# Nanobody substitutions at the surface of a stress-response A/B barrel protein

The target is a bacterial stress-response A/B barrel domain-containing protein.

Target sequence: MKTIILALLMTTLSSFANGELRHLVFFKFNDAATPEKIAIVEKAFAELPSKIDTVTGFEWGTNVSQEQKDKGFTHAFQLSFKDQAGLDAYLPHPAHKAFVTKLDGIIDDVFVFDYIAQ

Starting nanobody: QWQLVESGGGLVQAGGSLRLSCTASGFTFSSLHMGWYRQTAGNEREWVAWIYTNGGPLYADSVKGRFTISRDNAKNTVYLQMNSLKPEDTAVYYCAADDAAGRSFLTLPYWGQGTPVTVSS

In silico complex, binder last:
Amino acid sequence: MKTIILALLMTTLSSFANGELRHLVFFKFNDAATPEKIAIVEKAFAELPSKIDTVTGFEWGTNVSQEQKDKGFTHAFQLSFKDQAGLDAYLPHPAHKAFVTKLDGIIDDVFVFDYIAQ
Amino acid sequence: QWQLVESGGGLVQAGGSLRLSCTASGFTFSSLHMGWYRQTAGNEREWVAWIYTNGGPLYADSVKGRFTISRDNAKNTVYLQMNSLKPEDTAVYYCAADDAAGRSFLTLPYWGQGTPVTVSS
Repeated sequence: MKTIILALLMTTLSSFANGELRHLVFFKFNDAATPEKIAIVEKAFAELPSKIDTVTGFEWGTNVSQEQKDKGFTHAFQLSFKDQAGLDAYLPHPAHKAFVTKLDGIIDDVFVFDYIAQ
Repeated sequence: QWQLVESGGGLVQAGGSLRLSCTASGFTFSSLHMGWYRQTAGNEREWVAWIYTNGGPLYADSVKGRFTISRDNAKNTVYLQMNSLKPEDTAVYYCAADDAAGRSFLTLPYWGQGTPVTVSS
């Protein structure tokens, strides 16, 4: 009881000062990526939060920037984790590896950027 | 140079038990996440069980309560204890390893050669 109260207070302060880990993934698809194959990737990625319990947040979208600085990347996926341990459990997770098989042969490039939310 | 070698497969009656082993060499074993997959003819490999470097296990719903995954880092070995076997468990069982150190987002597991399991009715 007393430890839980202290942990709640420390968690509250950590949430405001030290945010969750953000895992950003950007895809550039090649010419073999049909609309149907891209839709399979979108759906499979969006299903990961329900299969991997360390994911605390998820959103994604397609590029709407008009600045011509996207370098051909069309898709952005943002995942959140409590900490590095959550991401470390996510990457090797069987559901994540099954998702990775959907990318075979249709990816030109992947850009990954991980940060702690400030 | 690396190797994953499965053993312990065979023929067993329904309701019986088998223990699969997978010994890894050419890795830093303590940095491996490991697991078991199975495959029937004409189908994709199906995940069965997973064990993280820290010993935390995960199970597919179809095997929960019947199968137990464990590891022995001193022997560089992962085990799958399969109890209450059903004919539906008939498959080739593959050991899989994922190296936690420096792995890219896109990498797939390393695979063993497979060990066949047949559960007769």

Every structure and outcome here comes from computational prediction, with nothing measured in a lab.

## CDR3 position 108 and the CDR2 contacts

Problem: Does Leu108 to Pro undermine the starting binder's hold on the target?

Solution: Yes, severely, in the prediction. Leu108 rests against target Val100, whereas the mutant cannot be placed reliably. Proline may distort the loop as well as remove that contact. The starting design remains the incumbent, the best so far.

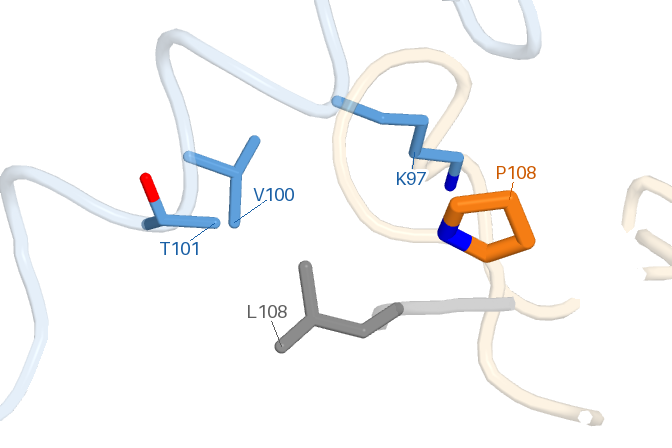
Leu108 (gray) to Pro (orange), overlaid on the earlier pose, with target Lys97, Val100 and Thr101 (blue). Each close-up shows one of several predicted models, with close polar atoms joined by dashes; the text goes by what most predictions agree on, which may be fewer bonds.

Problem: Is Tyr52 to Phe together with Leu58 to Ile positive, negative or null for affinity?

Solution: Strongly negative, as predicted, so the pair is dropped. Tyr52 hydrogen-bonds to the backbone of target Ala89 and lies against Ala89 and Pro92, while binder Leu58 meets target His93. The mutant finds no dependable fit. Phenylalanine lacks the hydroxyl and isoleucine branches differently, but their effects cannot be separated.

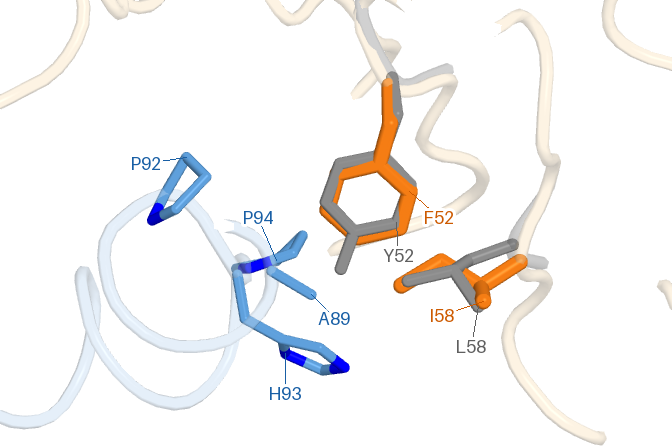
Tyr52 to Phe and Leu58 to Ile, with target Ala89, Pro92, His93 and Pro94.

Problem: Leu108 to Asn: good idea or bad idea for binding?

Solution: Neither, really. Modelled binding holds steady, and the incumbent stays. Asparagine gives up target Val100 without finding a stable partner. The binder also sits differently, so the tie does not show that the original pose can spare this contact.

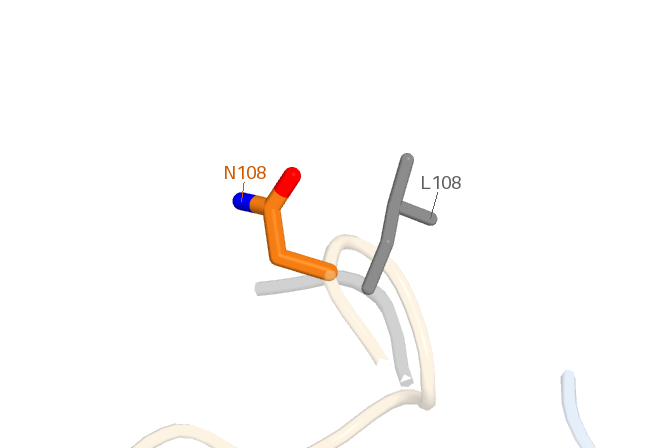
Leu108 to Asn, with the old binder overlaid on the new pose.

Problem: How does Leu108 to Glu affect recognition of the target?

Solution: Predicted recognition suffers, so leucine stays. A charge replaces the hydrophobic partner of target Val100, and the pose becomes uncertain. Repulsion from nearby target Asp104 is a plausible cause.

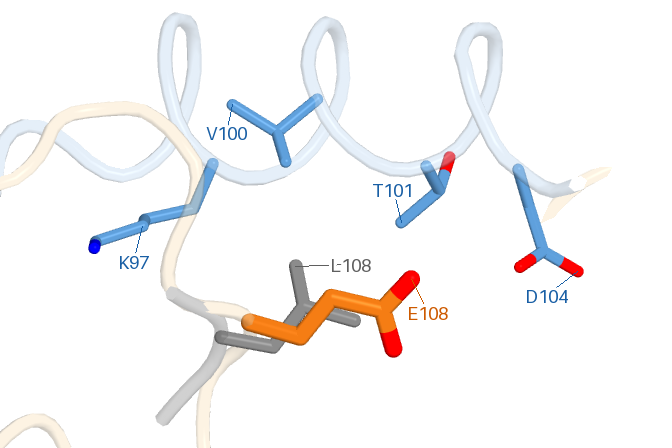
Leu108 to Glu, with target Lys97, Val100, Thr101 and Asp104.

Problem: Will the target be bound less tightly after Leu58 to His?

Solution: Yes, far less tightly by prediction, and the mutant is discarded. Leucine's contact with target His93 gives way to an unresolved fit. A flat, polar ring may suit this spot less well than an aliphatic chain.

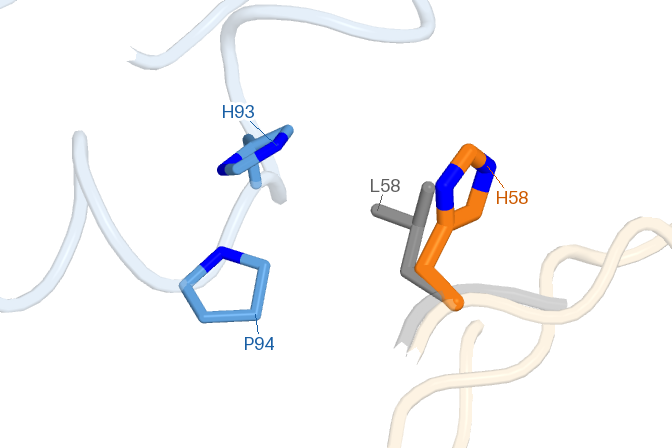
Leu58 to His, overlaid on the earlier pose, with target His93 and Pro94.

Problem: Does Tyr52 to Thr undermine what the incumbent does well?

Solution: Yes, computed binding falls sharply, so tyrosine stays. No convincing pose emerges. Threonine has a hydroxyl too, but is probably too short to reach the backbone of target Ala89 or to cover Pro92 as the ring does.

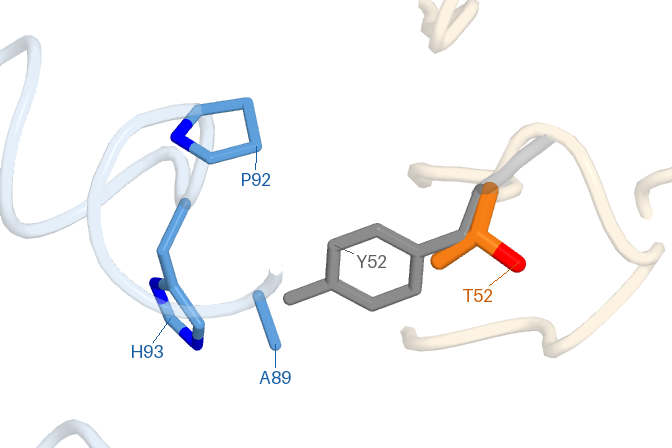
Tyr52 to Thr, overlaid on the earlier pose, with target Ala89, Pro92 and His93.

## Along the CDR3 loop

Problem: Is Phe105 to Glu together with Leu108 to Lys positive, negative or null for affinity?

Solution: Positive, by prediction, and this mutant becomes the incumbent. Phe105 nestles against target Val25, Phe27, His96 and Phe99; glutamate keeps Val25 and hydrogen-bonds to His23 and His96. Binder Lys108 exchanges leucine's packing on target Val100 for a salt bridge with Asp104. Both find complementary polar partners, though this mutant alone cannot apportion the credit.

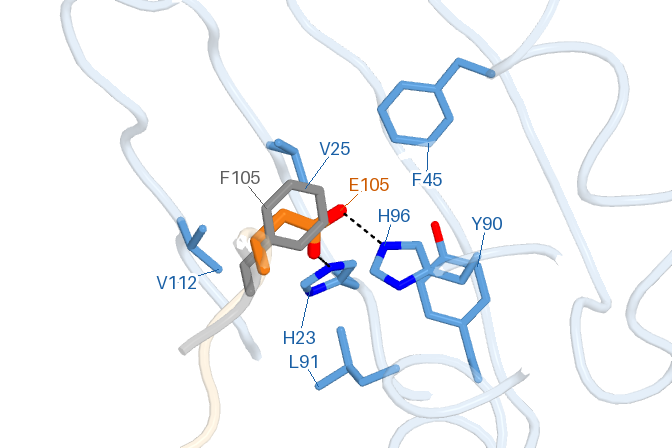
Phe105 to Glu, with target His23, Val25, His96 and their neighbours.

Problem: Ser104 to Asp in the binder: good idea or bad idea?

Solution: Neither, as expected binding is about level, and serine stays. Neither side chain makes lasting contact with the target, which may be why the charge matters little.

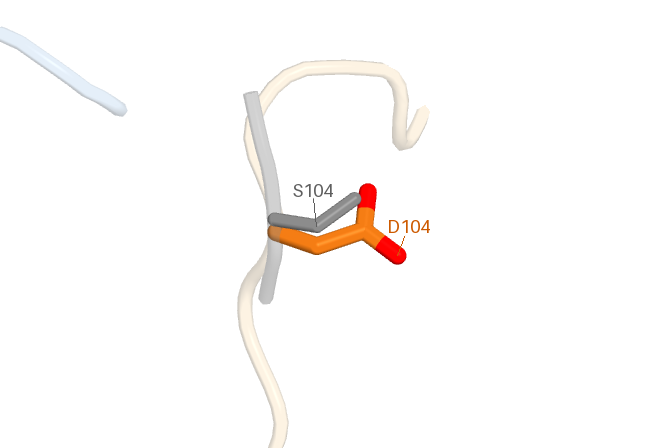
Binder Ser104 to Asp, with no target residue close enough to draw.

Problem: What does Lys108 to Asn do to recognition?

Solution: Modelled recognition suffers, so lysine is retained. The salt bridge to target Asp104 disappears, and asparagine only grazes Val100, Thr101 and Asp104. Elsewhere, binder Tyr37 gains packing and a backbone hydrogen bond with target Pro94, and binder Glu44 pairs with target Lys102. These gains fail to compensate, suggesting that lysine's charge and reach matter.

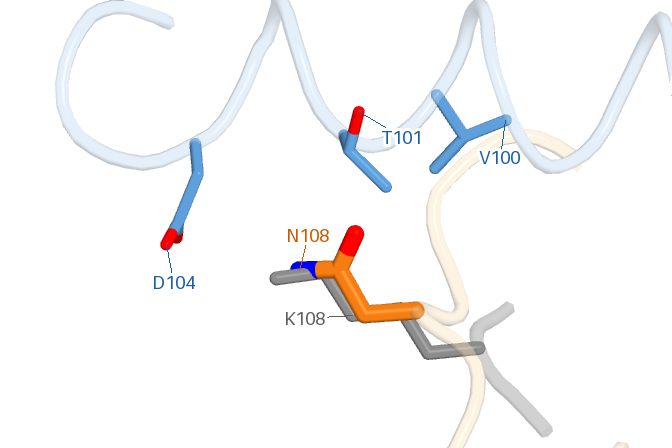
Lys108 to Asn, with target Val100, Thr101 and Asp104.

Problem: Will the target be held less tightly after Asp98 to Trp?

Solution: Yes, a large loss is predicted, and aspartate stays. Asp98 touches target Pro92 and forms a salt bridge with Lys97, while the mutant has no trustworthy placement. Lost charge, added bulk or both could be responsible.

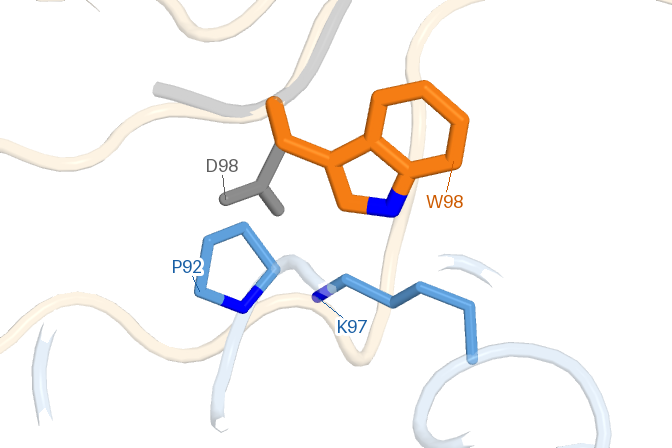
Asp98 to Trp, overlaid on the earlier pose, with target Pro92 and Lys97.

Problem: Does Asp98 to Gln undermine the incumbent?

Solution: Yes, predicted binding drops steeply, and the mutant is rejected. Again the pose is uncertain. Glutamine is polar and much smaller than tryptophan, but neither can form a salt bridge with target Lys97, so this position probably needs the charge or compactness of aspartate.

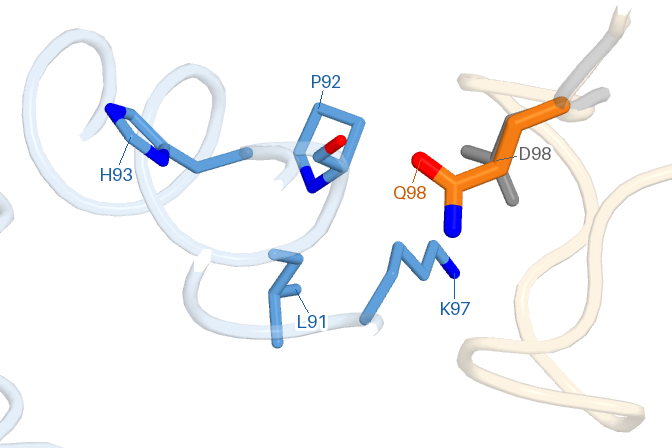
Asp98 to Gln, overlaid on the earlier pose, with target Leu91, Pro92, His93 and Lys97.

Problem: Is Arg103 to Glu positive, negative or null for affinity?

Solution: Positive, as computed, making this the new incumbent. Arg103 leans on target Asp88 and Leu91, forming a salt bridge with Asp88. Glutamate keeps Leu91, adds Pro92 and pairs with Lys97 instead, although binder Trp50 loses its contact with target Pro92. Giving target Lys97 a second acidic partner appears to outweigh those losses.

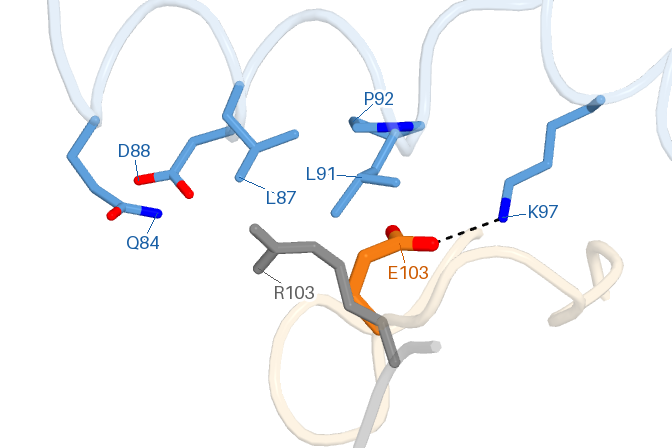
Arg103 to Glu, with target Asp88, Leu91, Pro92 and Lys97.

Problem: Glu105 to Ile: good idea or bad idea for binding?

Solution: Neither, really. Predicted binding holds, and glutamate stays. Isoleucine gives up the hydrogen bonds to target His23 and His96, keeps Val25 and adds Val112. On this mixed patch, hydrophobic packing seems able to stand in for polar bonds.

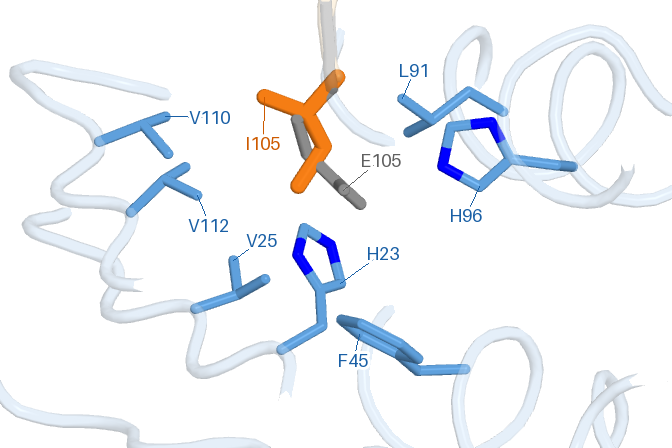
Glu105 to Ile, with target His23, Val25, His96 and Val112.

Problem: How does Ala101 to Arg affect recognition?

Solution: Computed recognition improves, and the mutant takes over as incumbent. Neither residue steadily engages the target. Binder Trp50 regains target Pro92, while binder Pro109 loses target Lys97. The contacts do not clearly explain the gain, which may be indirect.

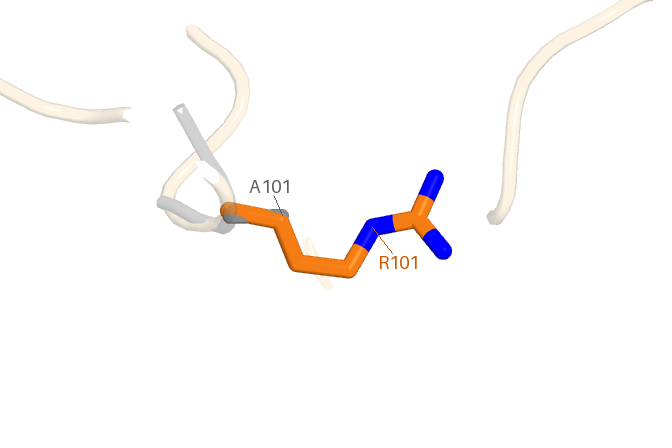
Ala101 to Arg, with no target residue within drawing distance.

Problem: Will this incumbent bind less tightly after Ser104 to Asp?

Solution: No, about equally tightly in the prediction, so serine remains. It brushes target Leu91 and Lys97, whereas aspartate brushes only Leu91. Binder Thr107 also loses a hydrogen bond to target Lys97, at no evident net cost.

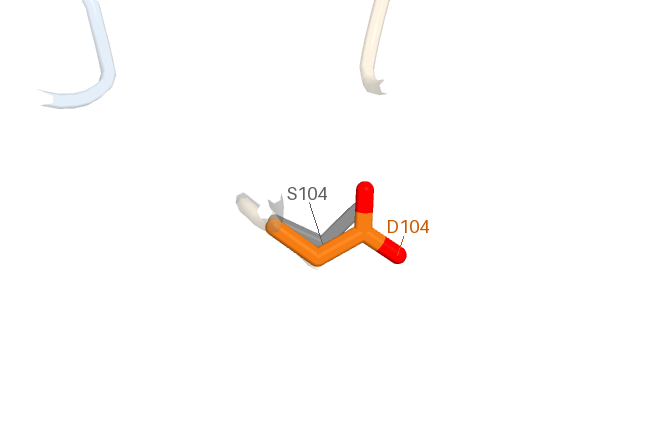
Binder Ser104 to Asp, with no target residue near enough to show.

Problem: Does Glu105 to Trp undermine what the incumbent does well?

Solution: Yes, modelled binding weakens, and glutamate is kept. Tryptophan lies against target Leu91, His96 and Val100, giving up Val25 and both histidine hydrogen bonds. Binder Asp98 gains packing on target Lys97, but binder Glu103 loses that lysine's salt bridge and its contacts with target Leu91 and Pro92. The large ring may be displacing its loop neighbour.

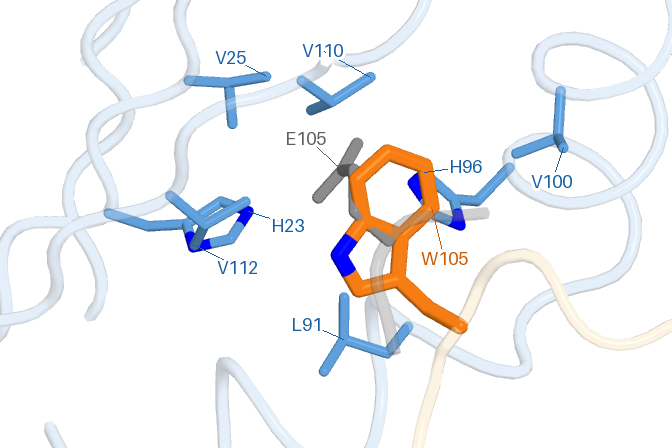
Glu105 to Trp, with target His23, Val25, Leu91, His96 and Val100.

## Across the three CDRs

Problem: Is Asn54 to Asp positive, negative or null for affinity?

Solution: Null, by prediction, leaving the incumbent unchanged. This CDR2 position has no consistent target partner before or after, so the new charge probably has little to act on.

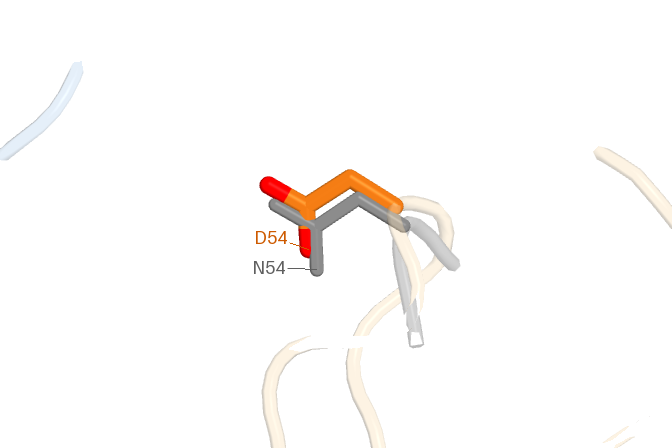
Asn54 to Asp, with no target residue close enough to draw.

Problem: His33 to Trp together with Leu106 to Trp: good idea or bad idea?

Solution: Bad idea; predicted binding plunges, and neither is adopted. His33 in CDR1 sits against target Pro92, and Leu106 in CDR3 against target Val110. The mutant has no reliable pose. Crowding at either site is plausible, but neither substitution is tested alone.

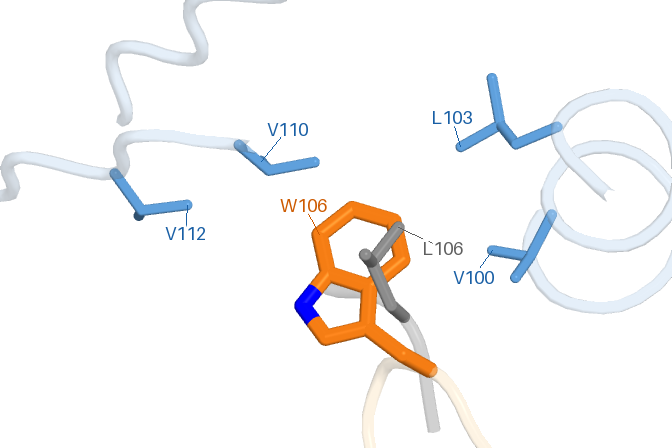
Leu106 to Trp, with target Val100, Leu103, Val110 and Val112.

## The whole interface

The best design carries Ala101 to Arg, Arg103 to Glu, Phe105 to Glu and Leu108 to Lys. It is predicted to bind far better than the start, with a confidently modelled interface.

Final nanobody: QWQLVESGGGLVQAGGSLRLSCTASGFTFSSLHMGWYRQTAGNEREWVAWIYTNGGPLYADSVKGRFTISRDNAKNTVYLQMNSLKPEDTAVYYCAADDARGESELTKPYWGQGTPVTVSS

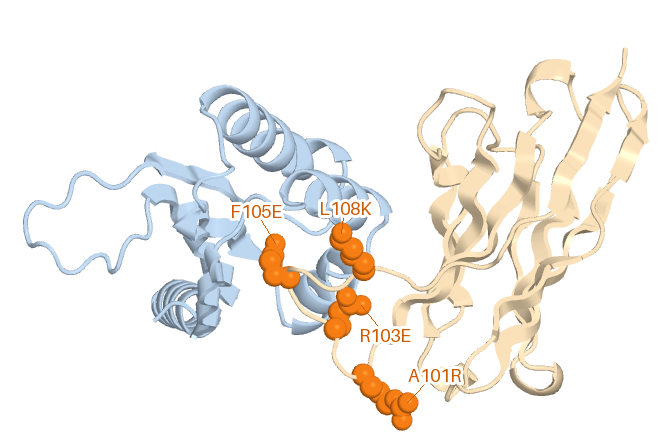
The final complex, with the target pale blue, the binder pale orange and the substituted side chains as orange spheres.

The predictions favor a CDR3 that matches the target's charges: binder Asp98 and Glu103 for target Lys97, and binder Lys108 for target Asp104, with packing on Val100. Binder position 105 accepts glutamate for the target's histidines or isoleucine for its valines. Binder Leu106 covers target Val110, and binder Thr107 hydrogen-bonds to target Lys97. Binder Arg101 is favored despite lacking a steady contact.

They also favor keeping binder His33, Trp47, Trp50, Tyr52 and Leu58 against the target's Ala89 to Pro94 stretch, although the two tryptophans are never varied. They argue against shortening the binder's Tyr52, putting histidine at 58, replacing Asp98 with larger neutral residues, placing proline, glutamate or asparagine at 108 rather than lysine, and adding tryptophan at 105 or at 33 and 106 together.